Target, a putative enzyme related to lactoylglutathione lyase from Geodermatophilaceae (possibly one domain of it): MTDVPKPFGMTLQVQVDDLERARRFFCLVLGRAPEFDPQGGDVLAWRVGDGETWLEVVGVTGPVRPLVTRVRFGIDDLNAARATVEAAGTPVSAATSLPGLARWADFTDPWGNQLGFYEVLDAG
Starting binder, a nanobody: QVQLQESGGGLVQPGGSLRLSCAASGDFSSNYIMGWYRQAPGHQRELVAVKASEGFEAYTESVKGRFTISRDNARKMVYLQMNSLKPEDTAVYYCNADRFRTTADENDYYDYWGQGTQVTVSS

Computed backbone of the complex, before any changes:
Amino acid sequence: MTDVPKPFGMTLQVQVDDLERARRFFCLVLGRAPEFDPQGGDVLAWRVGDGETWLEVVGVTGPVRPLVTRVRFGIDDLNAARATVEAAGTPVSAATSLPGLARWADFTDPWGNQLGFYEVLDAG
Amino acid sequence: QVQLQESGGGLVQPGGSLRLSCAASGDFSSNYIMGWYRQAPGHQRELVAVKASEGFEAYTESVKGRFTISRDNARKMVYLQMNSLKPEDTAVYYCNADRFRTTADENDYYDYWGQGTQVTVSS
């Protein structure tokens, strides 16, 4: 029997230097509490979508090494997502469009991680 | 520069309601993100609810639909309405105020905490 390993999911890690401040920020921006939040732990995680893709927010005691490769979360309403990040005190870029296909907007979180949102545009 | 004082805790039966208040004083403004946390014995402090400006709030799953965070910026007050209380809601509840810095405003980078108010839901 020769089965090739088949990945079933992904995790994306971002670092923060204050896990409780990050909990508030991401809880607000993602609209819900993290699904993984062990007592005494130094990692929080949110499931992104219905599969096994996770945002992991890792508390570090040294200098944060920011995510500098842009990651965008898919969402249904880009304007609402932009407003939420701005309400959390973080500037968000203007929306950029690829007509008929997608819109996106980007932000740098308080720890320097390069994040954003995209919205798939449906022709009908 | 910001002081927070909670009130409204007490002893209540399961299914009951309480409204917690958090009075802010000092250099408080509407650009603070407000939060409620709770801490039960043997557990670390956990976030219950967070609210930015009007219309922007989120809740931990165990309280969603039962608790409501609100704020009155003119009176410098933050509230937590707690309905359908359960024994597992027993904890000391803390108010938190946080202002995330922009790149231009690092000298104002603090979060602030109250002293806490006890909520006890009898089993």
């Amino acid at each position: 029997m020769t089965d090739v390993p088949k990945p079933f999911g992904m995790t994306l890690q971002v670092q923060v230097d204050d896990l409780e401040r990050a909990r508030r920020f991401f809880c607000l921006v993602l609209g819900r509490a993290p699904e993984f939040d062990p007592q005494g732990g130094d990692v929080l995680a949110w499931r992104v979508g219905d599969g096994e893709t996770w945002l992991e927010v890792v508390g570090v005691t040294g200098p944060v090494r920011p995510l500098v490769t842009r990651v965008r979360f898919g969402i249904d309403d880009l304007n609402a997502a932009r407003a939420t990040v701005e309400a959390a005190g973080t500037p968000v870029s203007a929306a950029t469009s690829l007509p008929g296909l997608a819109r996106w907007a980007d932000f740098t979180d308080p720890w320097g991680n390069q994040l954003g949102f995209y919205e798939v545009l449906d022709a009908g | 520069q910001v002081q927070l004082q909670e009130s409204g805790g007490g002893l209540v039966q399961p299914g009951g309601s309480l409204r917690l208040s958090c009075a802010a004083s000092g250099d408080f403004s509407s650009n603070y993100i407000m939060g409620w946390y709770r801490q039960a014995p043997g557990h670390q402090r956990e976030l219950v609810a967070v609210k930015a400006s009007e219309g922007f709030e989120a809740y931990t799953e165990s309280v969603k639909g039962r608790f409501t965070i609100s704020r009155d910026n003119a009176r410098k007050m933050v509230y937590l309405q707690m309905n359908s209380l359960k024994p597992e809601d027993t904890a000391v509840y803390y108010c938190n105020a946080d202002r995330f810095r922009t790149t231009a405003d690092e000298n104002d980078y603090y979060d602030y905490w109250g002293q806490g108010t006890q909520v006890t839901v009898s089993s």

Where on the target does this nanobody sit? Its main surface is a helix that offers two kinds of chemistry. Arg21, Arg23 and Arg24 bring positive charge, joined by the acidic Glu20, while Phe25, Cys27 and Leu28 are nonpolar. Beside it lies a second helix with small residues, Ala83, Thr84, Ala87 and Ala88. Loops at Gly31 to Ala33, Gln39 to Gly40 and Pro110 to Trp111 complete the site.

The binder meets this surface with three loops, CDR1, CDR2 and CDR3, and with part of its framework. Residues are counted sequentially along each chain, not by an antibody scheme. Everything here, structures and outcomes alike, is computed by a structure prediction model, and no experiment has checked it. Each mutant is compared with the baseline, the best design so far, which at first is the starting binder.

What happens if the first edits are Ile33 to Tyr in CDR1 and Phe56 to Ile in CDR2? In the baseline, Ile33 rests against the target's Leu28 and Ala88, and Phe56 covers Ala83, Thr84 and Ala87. The mutant is inferior by the score, so the baseline stays. Tyr33 keeps both of its neighbors, while Ile56 now meets Leu28 and Thr84. Tyrosine is bulkier and more polar than isoleucine, which may suit this small nonpolar spot less well, but the pair can't be separated.

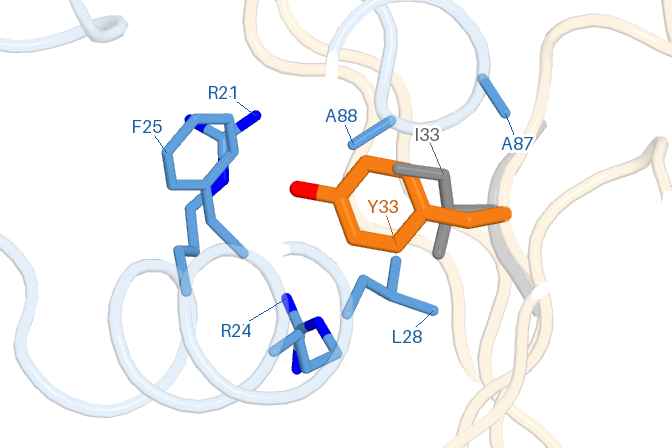
Ile33 to Tyr near the target's Arg21, Arg24, Phe25, Leu28, Ala87 and Ala88, with the old side chain in gray, the new one in orange and the target's residues in blue. Throughout, dashed lines are the polar contacts of just the one model drawn; some don't hold up in repeat predictions, and the text doesn't count them.

Can two new tyrosines help, with Ala58 to Tyr in CDR2 and Phe100 to Tyr in CDR3? Ala58 touches the target's Cys27 and Gly31; Phe100 lies among Arg21, Phe25, Pro110 and Trp111. The calculation disfavors this mutant, and the baseline is unchanged. Yet the contacts look richer: Tyr58 reaches Arg32 and Ala33 as well as Cys27, and Tyr100 keeps its neighbors and hydrogen-bonds to the backbone of Arg21. The contacts don't explain the result; one possibility is that each added hydroxyl pays a cost for leaving water.

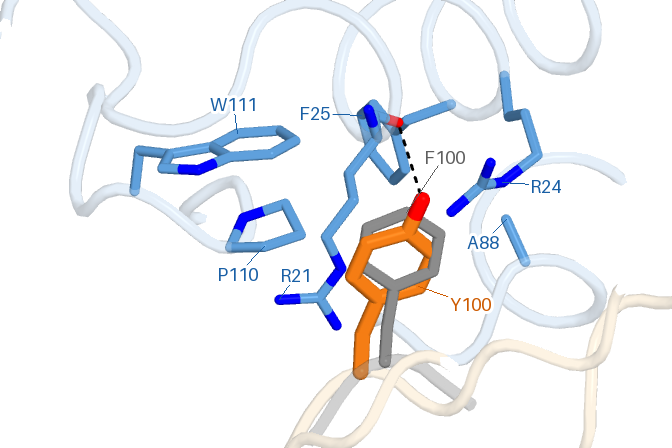
Phe100 to Tyr, drawn with the target's Arg21, Arg24, Phe25, Ala88, Pro110 and Trp111.

What does a negative charge do in the middle of CDR2? The edits are Ala52 to Asp and Tyr59 to His. Ala52 sits on the target's Leu28 and Ala87, while Tyr59 only grazes Ala33. This mutant is predicted to impair binding and is not carried forward. Asp52 still touches Leu28 and Ala87, and His59 still grazes Ala33. The binder's Glu54 and Asp98 even gain contacts, with Ala87 and Arg21. A likely problem is a charged group placed against nonpolar neighbors.

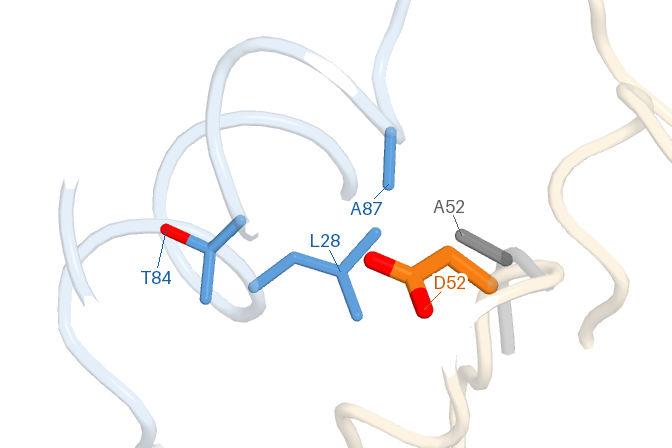
Ala52 to Asp beside the target's Leu28, Thr84 and Ala87.

Would the site accept more aromatic bulk, through Ile33 to Phe and Glu57 to Phe? Ile33 has its place on the target's Leu28 and Ala88, and Glu57 just brushes Leu28. By the score this mutant is far inferior, and the baseline stands. The model can't place it reliably on the target, so there are no new contacts to read. Perhaps the extra bulk fits poorly, though nothing here shows which phenylalanine matters more.

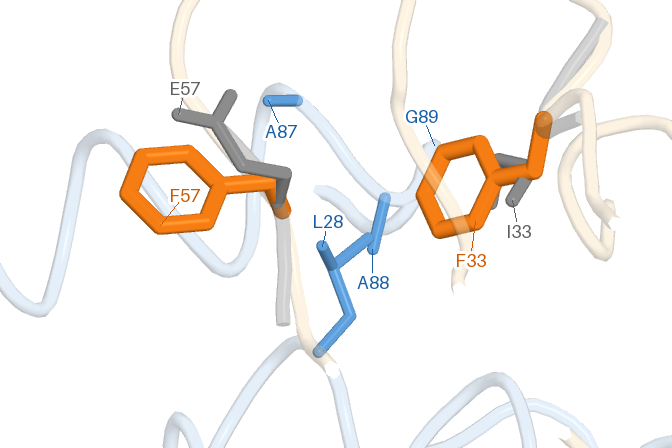
Ile33 to Phe and Glu57 to Phe, with the mutant laid onto the earlier design's pose, near the target's Leu28, Ala87, Ala88 and Gly89.

What do two gentle edits do, Ser53 to Thr in CDR2 and Tyr109 to Phe in CDR3? Each old residue has only a light touch on the target, Ser53 on Ala87 and Tyr109 on Arg21. The calculation rates the mutant about level with the baseline, which is kept. Thr53 is no closer to Ala87 than serine was, while Phe109 settles more firmly against Arg21. Both edits are small in size and lie at the margin of the contact, which may be why so little changes.

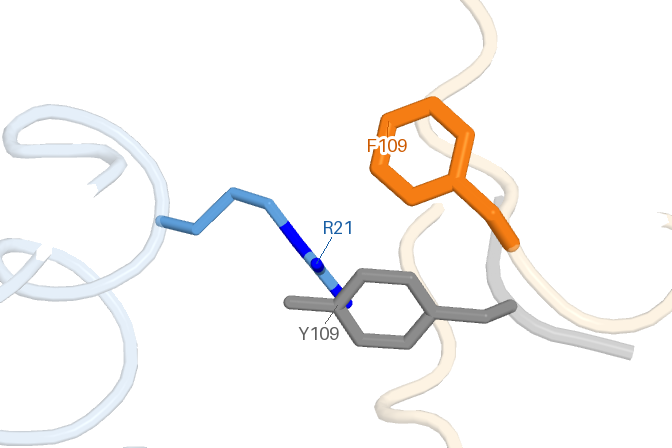
Tyr109 to Phe next to the target's Arg21.

Now let CDR2 carry two valines, Ser53 to Val and Phe56 to Val. Ser53 grazes the target's Ala87, and Phe56 covers Ala83, Thr84 and Ala87. How does the mutant fare? It is superior by the score and becomes the baseline. Val53 now makes a real contact with Ala87, and Val56 keeps Thr84 and Ala87 but gives up Ala83. The binder's Asn96 loses some packing on Arg24. Small nonpolar side chains plausibly suit this alanine-rich helix, though the two edits share the credit.

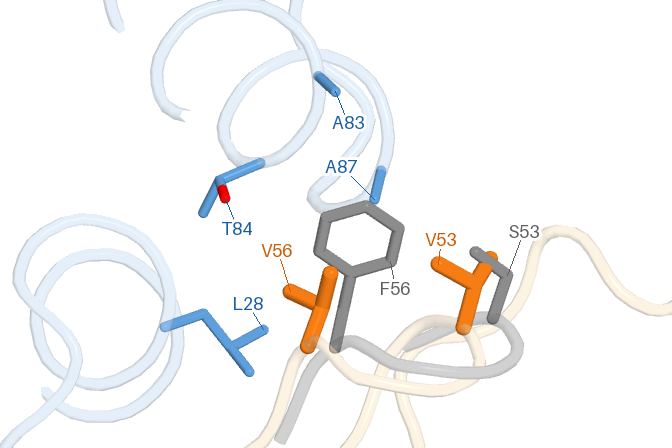
Phe56 to Val and Ser53 to Val facing the target's Leu28, Ala83, Thr84 and Ala87.

What follows from Ile33 to Ser together with Asp98 to Arg? Ile33 lies on the target's Leu28 and Ala88, and Asp98, in CDR3, forms salt bridges with Arg21 and Arg24. Binding is predicted to be greatly impaired, so the valine design remains the baseline. The binder now adopts a different pose, in which Ser33 only skims Gly31 and Arg98 only skims Ala80. Turning the charge at 98 from negative to positive, opposite two arginines, would replace attraction with repulsion, a likely contributor.

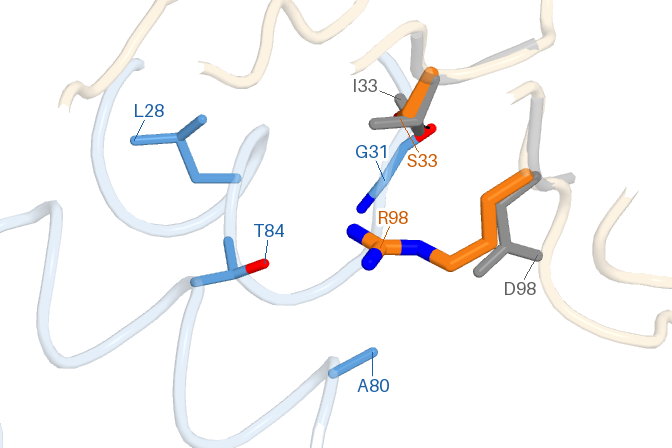
Asp98 to Arg and Ile33 to Ser, with the old binder laid onto the new pose, near the target's Leu28, Gly31, Ala80 and Thr84.

Can position 100 hold a charge? The edits are Val56 to Leu and Phe100 to Arg. Val56 touches the target's Thr84 and Ala87; Phe100 is surrounded by Arg21, Phe25, Pro110 and Trp111. The mutant is strongly disfavored by the calculation, and the baseline stays. Leu56 adds Leu28 to its contacts, but Arg100 keeps only Phe25. Elsewhere, the binder's Tyr37 and Ala52 lose packing, and its Asp111 comes near the target's Asp18, a like charge. An arginine can't replace the nonpolar ring, and it adds positive charge near Arg21, which may account for much of the loss.

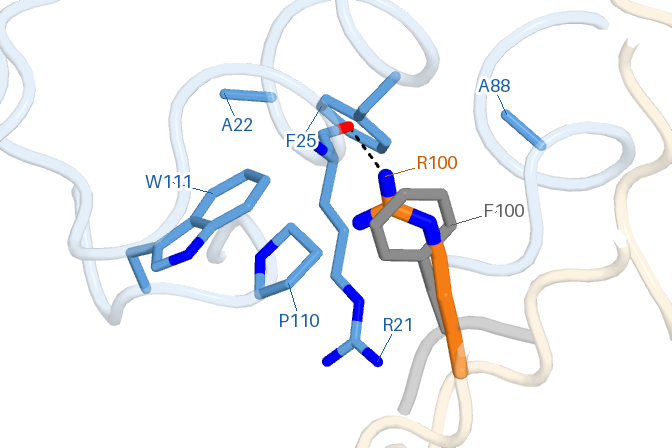
Phe100 to Arg among the target's Arg21, Ala22, Phe25, Ala88, Pro110 and Trp111.

Is a hydrogen bond worth more than a nonpolar contact? Consider Val56 to Thr with Thr103 to Leu. Val56 rests on the target's Thr84 and Ala87, while Thr103, in CDR3, has no steady contact. By the score the mutant is inferior, and the baseline holds. Thr56 does gain a hydrogen bond to Thr84 and a contact with Leu28, but it gives up Ala87. Leu103 merely grazes Trp111 and Gly112. Threonine is more polar than valine, which may cost more here than the new bond returns.

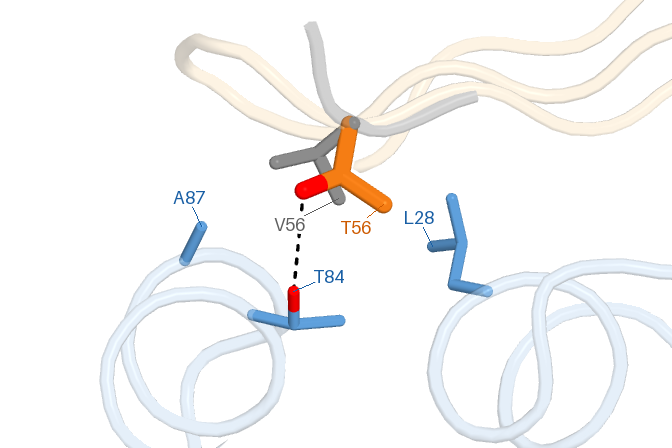
Val56 to Thr beside the target's Leu28, Thr84 and Ala87.

What if position 58 takes a plain aromatic ring, Ala58 to Phe, along with Ala104 to Pro in CDR3? In the baseline, Ala58 touches the target's Cys27 and Ala104 has no steady contact. This mutant is predicted to improve binding, and it becomes the new baseline. Phe58 reaches Cys27, Arg32 and Ala33, and Pro104 meets Gly112. In the same loop, Arg101 now hydrogen-bonds to the backbone of Pro110 and Asp108 forms a salt bridge with Arg21, although Ile33 loses Leu28. The larger nonpolar surface at 58 is a reasonable explanation, but the proline may share in it.

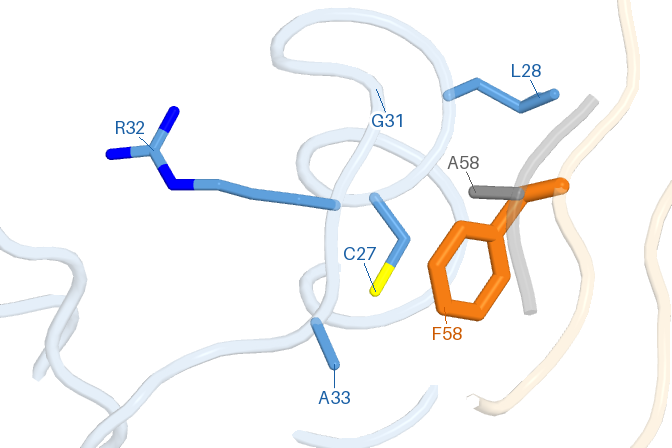
Ala58 to Phe near the target's Cys27, Leu28, Gly31, Arg32 and Ala33.

How much bulk does position 50 tolerate? The edits are Val50 to Trp in CDR2 and Asp98 to Tyr in CDR3. Val50 packs against the target's Arg24 and Leu28, and Asp98 holds its salt bridges to Arg21 and Arg24. The result is far inferior by the score, and the baseline is kept. No trustworthy placement emerges, so the new contacts are unknown. Tyrosine has no negative charge to offer the two arginines, which probably hurts, but the tryptophan may hurt too.

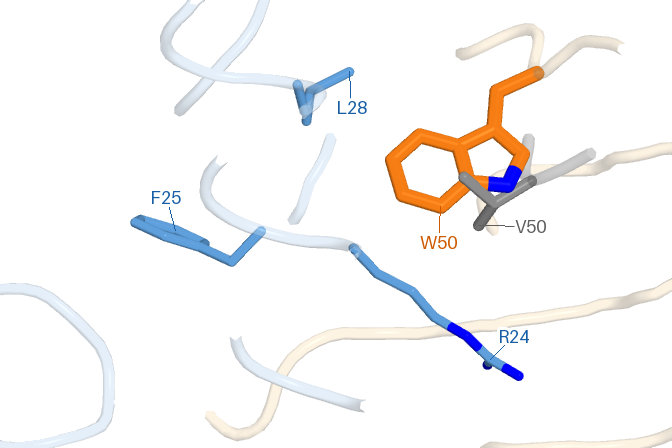
Val50 to Trp near the target's Arg24, Phe25 and Leu28.

Does a hydroxyl on the new ring change anything? Here Phe58 becomes Tyr, and Asp108 becomes Ser. Phe58 covers the target's Cys27, Arg32 and Ala33; Asp108 has a salt bridge with Arg21 but also sits near the like-charged Asp17. The calculation disfavors the mutant, leaving the baseline in place. Tyr58 touches everything phenylalanine did, and Leu28 and Gly31 too, while Ser108 has no steady contact. Losing the charge pair with Arg21 is a plausible cause, even with Asp17 close by.

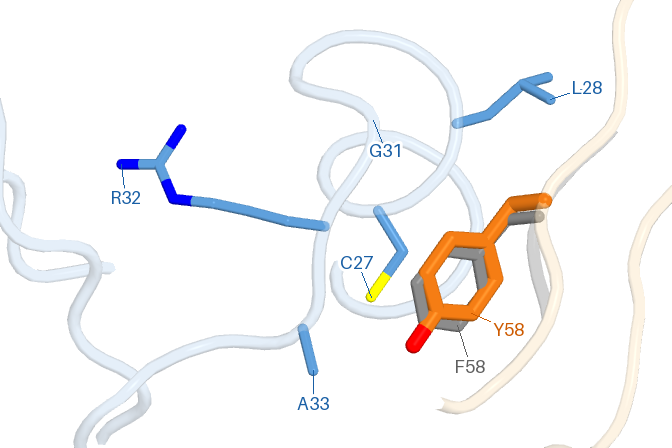
Phe58 to Tyr with the target's Cys27, Leu28, Gly31, Arg32 and Ala33.

Can CDR3 trade polar groups for larger or greasier ones, with Asn96 to Tyr and Arg101 to Met? Asn96 hydrogen-bonds to the target's Arg24, and Arg101 to the backbone of Pro110. Binding is predicted to suffer badly, and the baseline is retained. Tyr96 lies against Arg24 without the hydrogen bond, and Met101 only grazes Pro110. The damage spreads: Phe100 loses Trp111, and Asp108 loses its salt bridge with Arg21. A few new contacts, such as Val56 and Phe58 with Leu28, don't make up for it. The lost hydrogen bonds are a likely part of the reason.

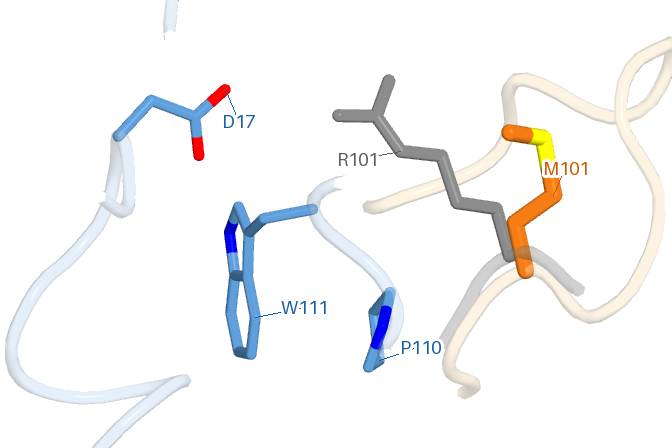
Arg101 to Met near the target's Asp17, Pro110 and Trp111.

What if CDR2 gains a carbon in one place and loses one in another? The edits are Val50 to Leu and Ala52 to Gly. Val50 packs on the target's Arg24 and Leu28, and Ala52 on Ala87. The mutant is favored by the calculation and becomes the baseline. Leu50 keeps both contacts, while Gly52 only brushes Leu28 and Ala87. Around them, Ile33 regains Leu28, Leu47 shifts from Arg24 to Cys27, and the backbone of Val53 hydrogen-bonds to that of Ala87. Gln44 loses its hydrogen bond to Gly40. Glycine's small size may let the loop settle closer, though leucine's part can't be separated.

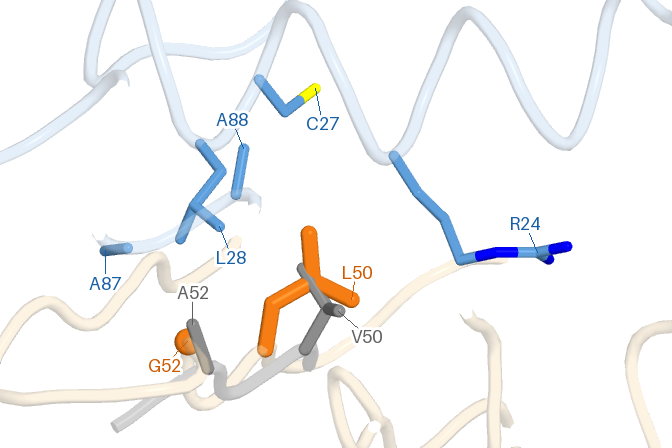
Val50 to Leu and Ala52 to Gly against the target's Arg24, Cys27, Leu28, Ala87 and Ala88.

What becomes of the arginine pair on the target when the edits are Asp98 to Lys and Arg99 to Asn? Asp98 makes salt bridges to Arg21 and Arg24, and the backbone of Arg99 hydrogen-bonds to Arg21. By the score this mutant is far inferior; the baseline stays. Its position on the target can't be predicted with any confidence, so no contacts can be compared. A lysine facing two arginines sets positive against positive, the likeliest trouble, though the edit at 99 came with it.

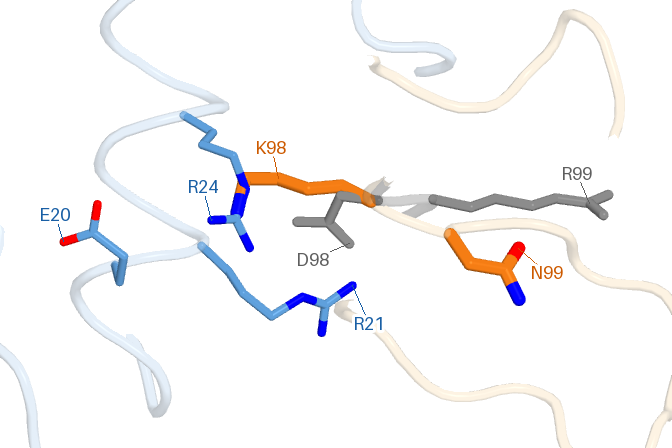
Asp98 to Lys and Arg99 to Asn, with the mutant laid onto the earlier design's pose, near the target's Glu20, Arg21 and Arg24.

Is leucine a fair substitute for isoleucine at 33, when Asn96 also becomes Gly? Ile33 rests on the target's Leu28 and Ala88, and Asn96 packs on and hydrogen-bonds to Arg24. The calculation strongly disfavors the mutant, and the baseline remains. Leu33 keeps Leu28 but loses Ala88, and Gly96 touches nothing steadily. The framework suffers as well, with Tyr37 losing Glu20 and Gln44 losing Gln39. Glycine has no side chain to bond with Arg24, which probably matters, but leucine's share is unknown.

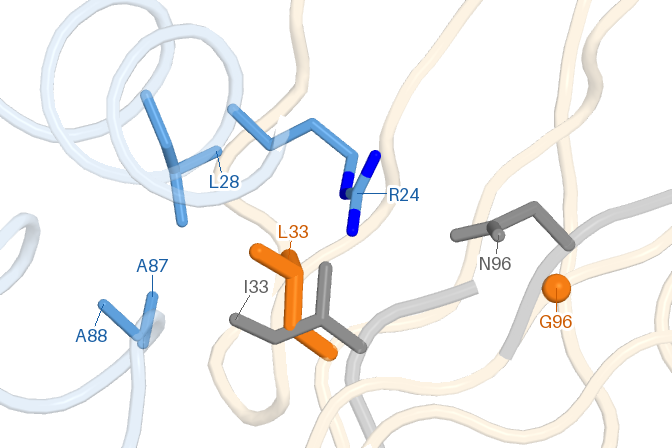
Ile33 to Leu and Asn96 to Gly near the target's Arg24, Leu28, Ala87 and Ala88.

Could an acid at 50 use the nearby arginine? The edits are Leu50 to Asp and Asp108 to Gln. Leu50 lies on the target's Arg24 and Leu28, and Asp108 has its salt bridge with Arg21. This mutant is predicted to impair binding severely, so the baseline is not replaced. The model finds no dependable pose, and the contacts can't say why. Still, aspartate gives up the nonpolar surface that met Leu28, and glutamine lacks the charge that paired with Arg21; either could contribute.

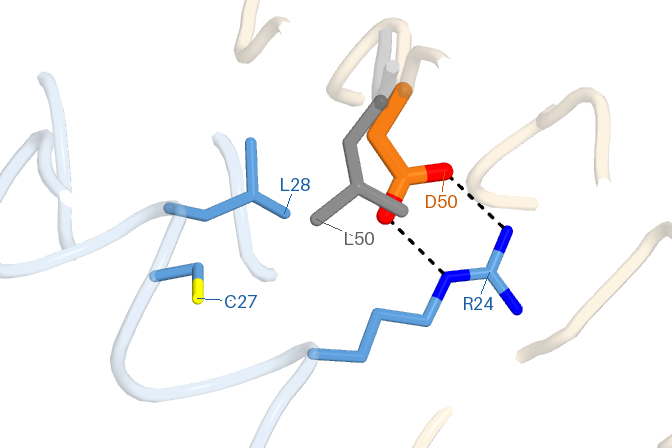
Leu50 to Asp near the target's Arg24, Cys27 and Leu28.

The overall best is therefore the design that brought in Leu50 and Gly52, on top of Val53, Val56, Phe58 and Pro104. It is far superior to the starting binder by the score, and its predicted interface is confident. Its sequence: QVQLQESGGGLVQPGGSLRLSCAASGDFSSNYIMGWYRQAPGHQRELVALKGVEGVEFYTESVKGRFTISRDNARKMVYLQMNSLKPEDTAVYYCNADRFRTTPDENDYYDYWGQGTQVTVSS

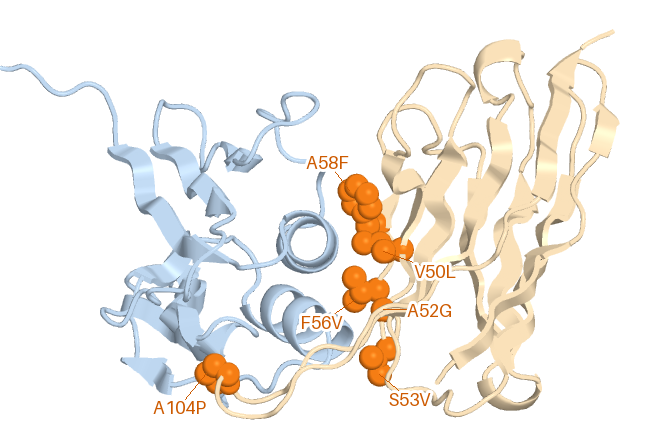
The whole final complex, with the target in pale blue, the binder in pale orange and the side chains that differ from the start as orange spheres.

What, then, does this target want from a binder? The predictions favor an acid at 98, facing Arg21 and Arg24: arginine, tyrosine and lysine there all came with large losses. They also favor Asn96, which hydrogen-bonds to Arg24, and Asp108, which pairs with Arg21, though every edit at these positions came with a partner. At 100 they favor phenylalanine between Arg21, Phe25, Pro110 and Trp111, over tyrosine or arginine.

Against Leu28 and the alanine-rich helix, the predictions favor nonpolar side chains of fitted size: isoleucine at 33, leucine at 50, and valine at 53 and 56. Position 52 seems best kept small and uncharged. At 58, phenylalanine appears in the best design, while both mutants with tyrosine there fared worse, again in company.

What should be avoided? Positive charge facing the target's arginines, acids against its nonpolar patch, and the assumption that more contacts mean a better binder, since several mutants gained contacts and still ranked lower. Because the edits came in pairs, the lessons about single residues remain inferences, and whether any of these designs really binds is unknown.